Q: What surface of the target does this nanobody cover?

A: The target is bacterial large ribosomal subunit protein bL21. The site consists mostly of beta strands, with some loop residues, and mixes hydrophobic, polar and charged side chains.

Q: The target sequence is: MYAVIKTGGKQYVVEPGQVLKVEKLNLPEGSSVEFEALMVRDDNGVKVGEEAKGVKVKATVVRHGKGKKIIVFKYKAKKHYQRKYGHRQHFTELQINEIVS

The starting nanobody is: EVQLVESGGGLVKPGGSLRLSCAASGFTFSDYDMAWFRQAPGKEREFVSAILTSGRGFYADSVKGRFTISRDNAKNSLYLQMNSLRAEDTAVYYCAALYDQSDSGHYDYWGQGTLVTVSS

Predicted starting complex, target first:
């Protein structure tokens, strides 16, 4: 059984029990959150659009974090210097509790 | 060889309490986030509670205020104190482990489960 949810402008395939990193949510760690399913598949088939309406994905906010630090170099051949910048994407880690229809 | 061995399940009346244990071996316990899941007959497995390597615990709404997760890294053990048990808590309870730096999104190791029956 799995569902598709949308959050932070991205879609995710989720299963019950999965741990998932998504675009940062402004919710405290330990918060409960629900998502509307865009699609759900179980042993009885696939539901999409209106058929998936009312299906919820329940999750728990586990932690917030930052992804890998991306180092950007600026290199001038004449002087052989380098300049480092750190960029990280912020994420929220979710524990997928269940898919409820 | 990794092993997660649950114990402490049994028959209990509604309103009663049980304490589950999970003994871990074969991996560095302190590097793993630990969790309890449960599966009732005919239902999908569902998340119950997790405890991070930091010691911070999390709970599904259905068990908040009734269940308490804990860990003892010196004993390689995970615990679940279950209070105010209800018939709906009847399930096989599973211990699971996830390496805290994993990107897989799936728990690495699972126990065999211990049966909890809440019945009059």

How are its variants compared?

A: Structures and binding outcomes are all computed, not measured. Each step changes the best design so far, called the reference. Numbering runs sequentially along each chain, not by an antibody scheme.

Q: The first step pairs L98F with G105R in CDR3. The starting design has no reliable pose, so the old contacts are unknown. True or false: the variant binds less tightly.

A: True, it is predicted to bind less tightly. Its placement is also uncertain, so contacts cannot explain the loss.

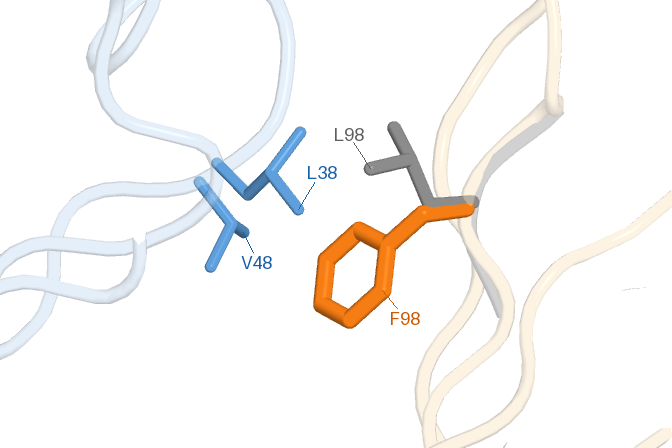
L98F is shown near target Leu38 and Val48, with the old binder laid onto the new pose, the old side chain gray, the new one orange and target residues blue. The close-ups each come from a single predicted structure, whose polar contacts are dashed; the text goes by what most predictions agree on, which may be fewer bonds.

Q: Where does L98I with Y107K stand, again in CDR3 with no known contacts?

A: Behind the reference in predicted binding. Moving a branch point and swapping a ring for a positive charge leaves the pose unsettled, and neither replacement can be singled out.

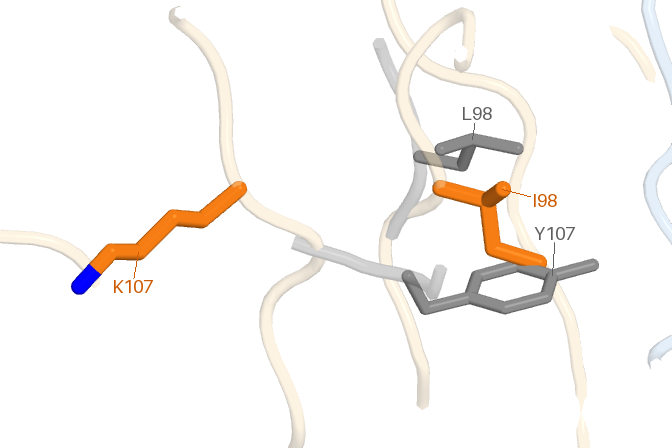
L98I and Y107K are shown with the old binder laid onto the new pose and no target residue close enough to draw.

Q: What verdict does H106L get, at a CDR3 histidine whose partners are likewise unknown?

A: Unfavourable; predicted binding goes down. Leucine gives up histidine's hydrogen-bonding ability, but no dependable pose shows whether that matters.

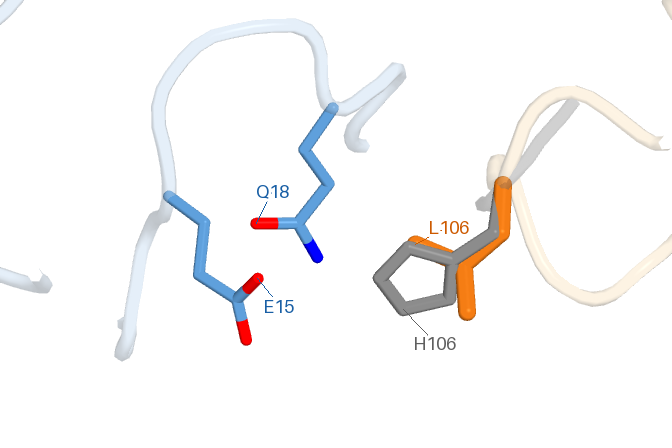
H106L is shown with target Glu15 and Gln18.

Q: Y107F removes the hydroxyl from the neighbouring tyrosine, also unplaced. Does the binder bind more or less avidly?

A: Less avidly, the prediction suggests, with no clear pose to say why. The starting design remains the reference.

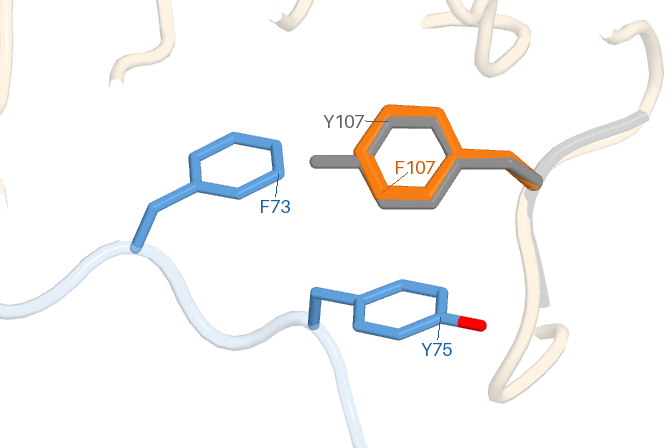
Y107F is shown with target Phe73 and Tyr75, the old binder laid onto the new pose.

Q: Describe binding after F58V in CDR2 and D103E in CDR3, where neither old residue has established contacts.

A: The variant is predicted to bind far more tightly and becomes the reference. A defined pose appears, with binder Val58 grazing target Thr60, Val61 and Val62, and binder Glu103 grazing target Lys21. The smaller residue at 58 may let CDR2 settle against the strand, though this step cannot separate the two replacements.

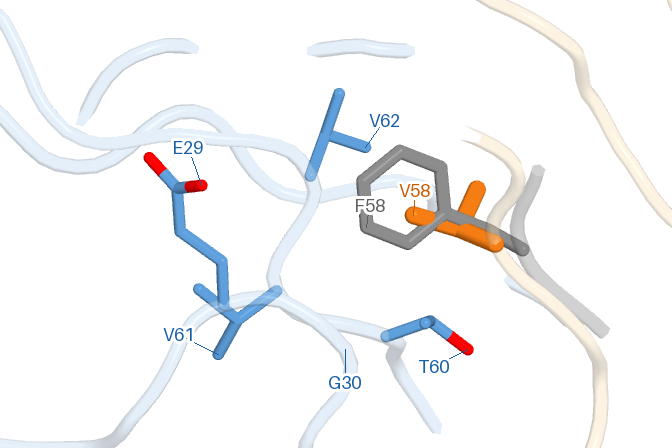
F58V is shown with target Glu29, Gly30, Thr60, Val61 and Val62.

Q: R56N replaces a CDR2 arginine that lies against target Glu29 and forms a salt bridge with it. True or false: binding weakens.

A: True, predicted binding is far weaker, and the pose becomes uncertain. Short, neutral asparagine cannot form that salt bridge, which probably helps anchor the loop.

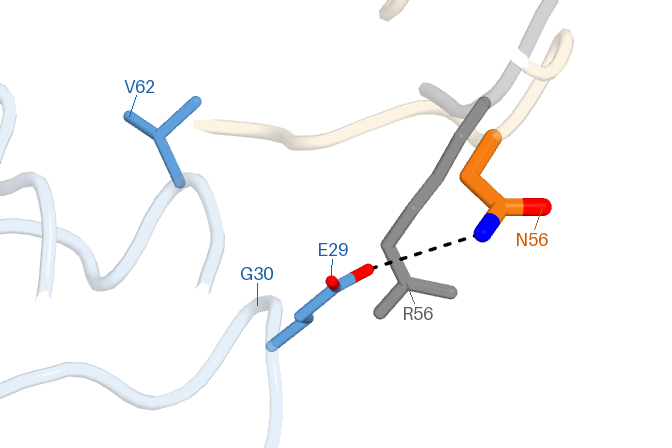
R56N is shown with target Glu29, Gly30 and Val62.

Q: V58I enlarges the valine that skims target Thr60 through Val62. Where does this variant stand?

A: Ahead in predicted binding, so it is the new reference. Ile58 nestles against target Thr60 and Val62, and binder Asp33 gains a salt bridge with target Arg63. The extra carbon probably fills space that valine leaves open.

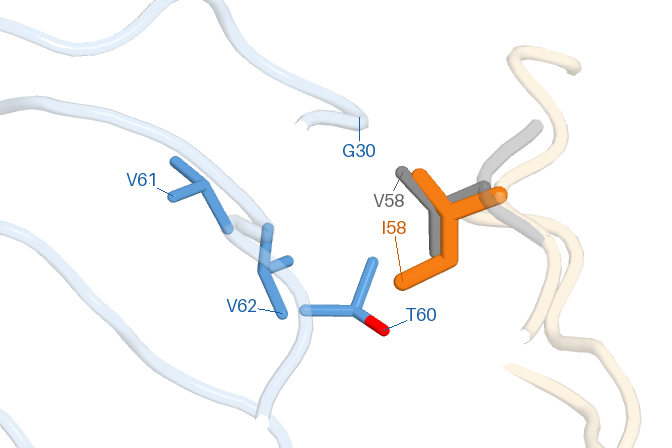
V58I is shown with target Gly30, Thr60, Val61 and Val62.

Q: What is the verdict on L52D, at a CDR2 leucine resting on target Val62?

A: Strongly unfavourable; predicted binding falls steeply, and no reliable pose remains. Aspartate probably loses the hydrophobic contact and brings a charge that is costly to bury.

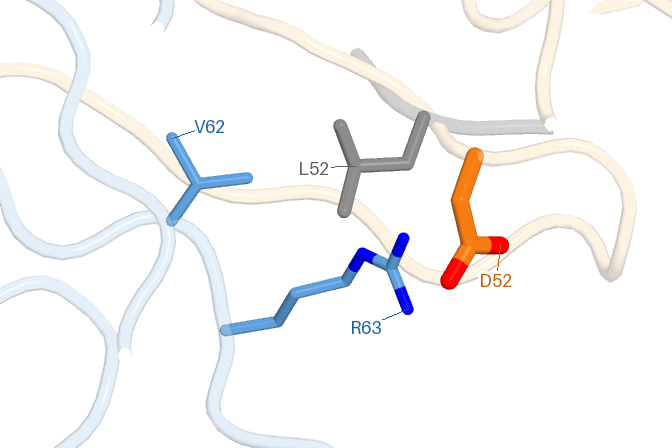
L52D is shown with target Val62 and Arg63.

Q: Binder Leu98 sits against target Val19, and binder His106 against target Gln18. After L98Y with H106N, is binding more or less avid?

A: Far less avid, by prediction. Tyr98 still meets Val19, while Asn106 has no stable contact. Losing the Gln18 contact may contribute, but so may tyrosine's bulk.

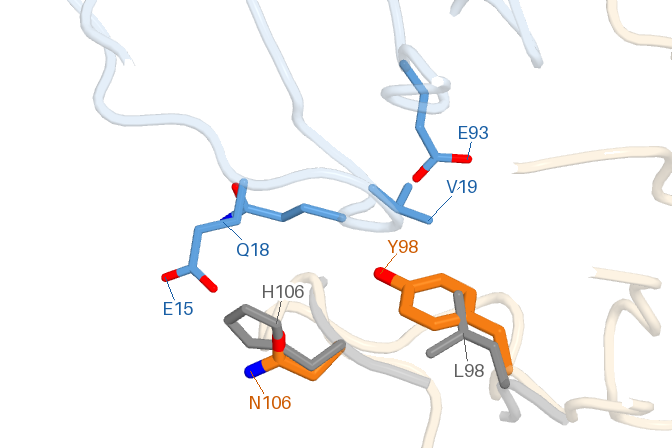
L98Y and H106N are shown with target Glu15, Gln18, Val19 and Glu93.

Q: I58F changes the residue on target Thr60 and Val62, and H106L the one on target Gln18. Describe their joint effect.

A: The variant is predicted to bind far more weakly, without a settled pose. Phenylalanine may be too large here, consistent with the unplaced starting design. However, H106L is unfavourable alone in that starting design, so either could contribute.

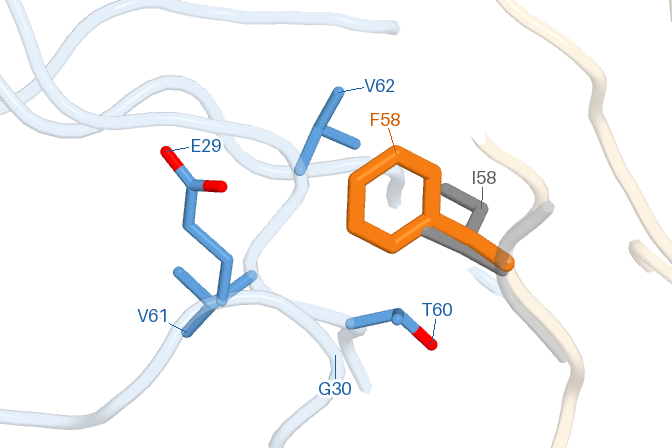
I58F is shown with target Glu29, Gly30, Thr60, Val61 and Val62.

Q: Next come E103A and G105M. Binder Glu103 now has no lasting contact, while Gly105 forms a backbone-to-backbone hydrogen bond with target Val19. True or false: this variant binds less tightly.

A: True, far less tightly in the prediction, and its placement becomes unclear. Glycine permits close approaches and unusual backbone angles, so methionine may disrupt that bond, although G105M is not isolated here.

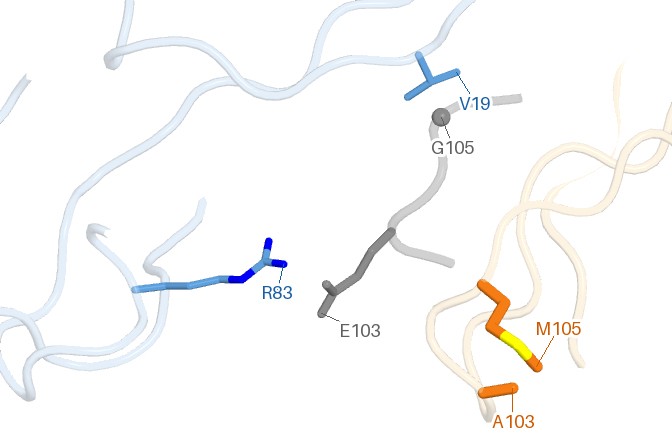
E103A and G105M are shown with target Val19 and Arg83, the variant laid onto the earlier design's pose.

Q: Where does H106S stand, which removes the ring lying against target Gln18?

A: Behind the reference, as modelled. Serine keeps no steady hold on the target. As with asparagine, this suggests that a smaller polar group cannot replace the ring's packing.

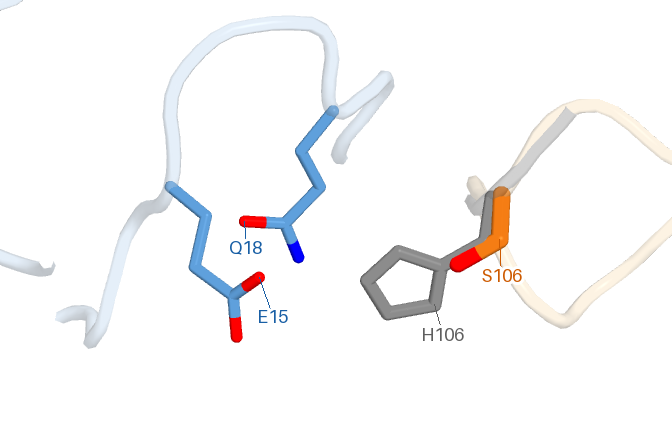
H106S is shown with target Glu15 and Gln18.

Q: D33R reverses the charge of the CDR1 aspartate paired with target Arg63. What is the verdict?

A: Favourable; predicted binding goes up, and this becomes the reference. Arg33 forms a salt bridge with target Glu93 while lying near the positive Arg63. The longer side chain's new pairing apparently outweighs both that repulsion and the lost bridge.

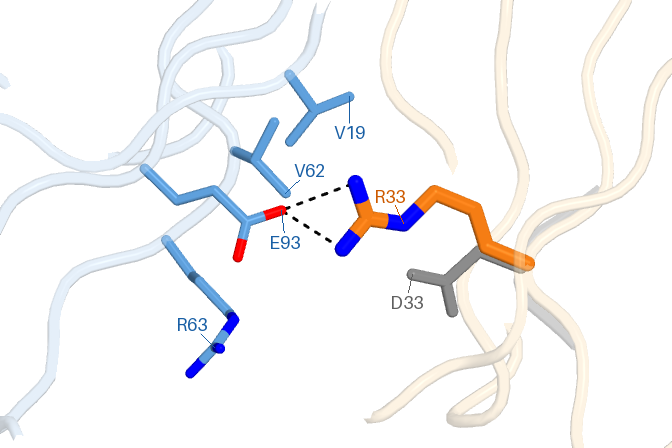
D33R is shown with target Val19, Val62, Arg63 and Glu93.

Q: After L98V shortens the leucine on target Val19, does the binder bind more or less avidly?

A: Less avidly, it seems from the prediction. Val98 makes no consistent contact, probably because it cannot reach far enough.

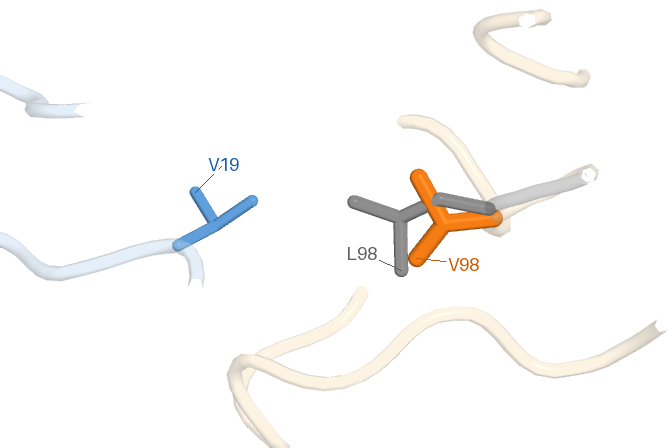
L98V is shown with target Val19.

Q: Describe R33V with Y59H. Binder Arg33 pairs with target Glu93 near Arg63, and Tyr59 in CDR2 only brushes target Thr60.

A: Predicted binding is weaker than the reference's. Val33 has no stable partner, while His59 still brushes Thr60. Binder Asp100 gains a salt bridge with target Arg63, but binder Glu44 and Tyr107 lose their packing against target Met1 and Val19, respectively. The missing Glu93 bridge is a plausible cause, though the paired replacements leave that open.

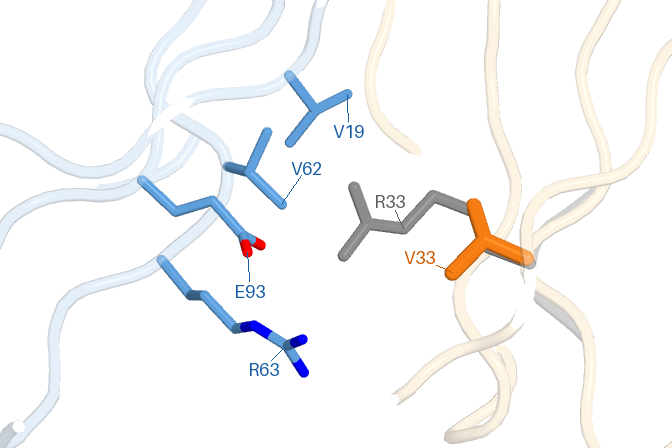
R33V is shown with target Val19, Val62, Arg63 and Glu93.

Q: L98R puts a charged residue where leucine meets target Val19. True or false: the variant binds less tightly.

A: False; predicted binding is roughly equal, and the reference stays. Arg98 still lies against Val19, probably through its hydrocarbon stem. Binder His106 and Tyr107 lose their packing against target Gln18 and Val19, and the contacts do not explain why that costs so little.

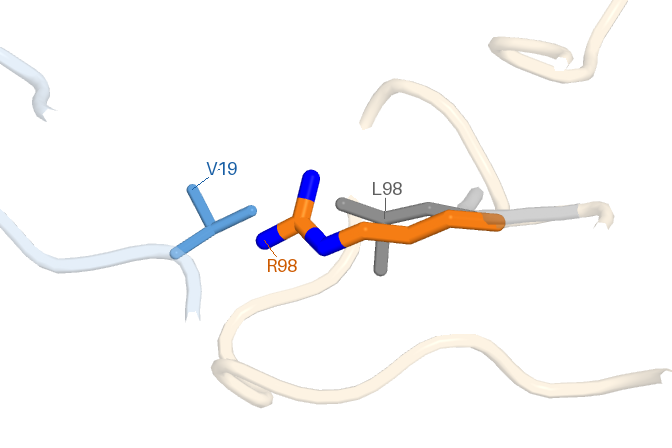
L98R is shown with target Val19.

Q: Where does Y59R stand, given the tyrosine's light touch on target Thr60?

A: About level with the reference in predicted binding, so it is not kept. Arg59 touches Thr60 just as lightly, and binder Lys64 loses its hydrogen bond to target Ser32. Position 59 appears to contribute little directly.

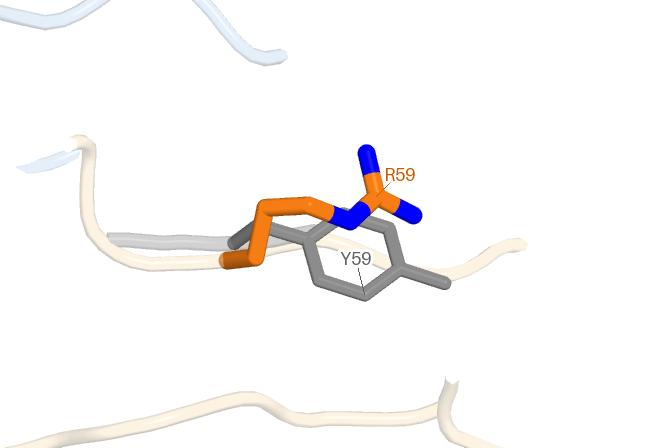
Y59R is shown with no target residue close enough to draw.

Q: Which design is best overall?

A: The one carrying D33R, F58I and D103E. It has a confidently modelled interface and is predicted to bind far better than the start.

Its sequence is: EVQLVESGGGLVKPGGSLRLSCAASGFTFSDYRMAWFRQAPGKEREFVSAILTSGRGIYADSVKGRFTISRDNAKNSLYLQMNSLRAEDTAVYYCAALYDQSESGHYDYWGQGTLVTVSS

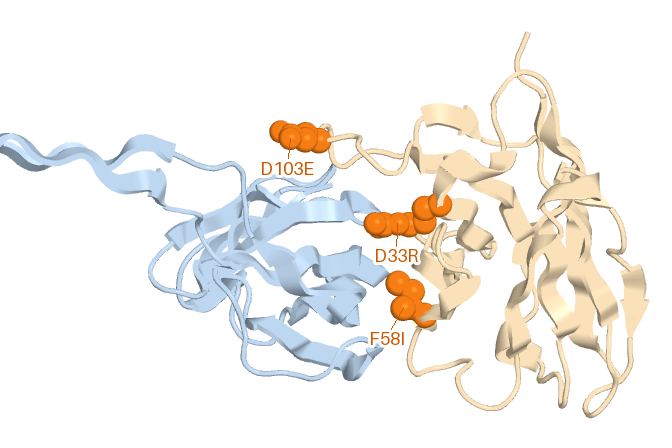
The final complex is shown with the target pale blue, the binder pale orange and side chains that differ from the start as orange spheres.

Q: What does this target want from a binder?

A: In CDR2, the predictions favour mid-sized aliphatic side chains: Leu52 on target Val62, and Ile58 on target Thr60 and Val62. They also favour long, positive side chains that reach target glutamates, Arg56 to Glu29 and Arg33 to Glu93.

In CDR3, they favour keeping Gly105 for its backbone bond to target Val19, and enough length at 98 to reach that same valine. His106 rests on target Gln18, while Tyr107 meets Val19 and hydrogen-bonds to target Gln95. The framework adds contacts untested by these steps, including Phe37 on target Gly17, Phe47 on target Gln95 and Asn97, and hydrogen bonds from Asp61 and Lys64 to target Ser32.

The predictions argue against aspartate at binder position 52 and against shortening 56, 98 or 106. Phenylalanine at 58 and large residues at 105 also look unfavourable, though that evidence comes only from paired replacements.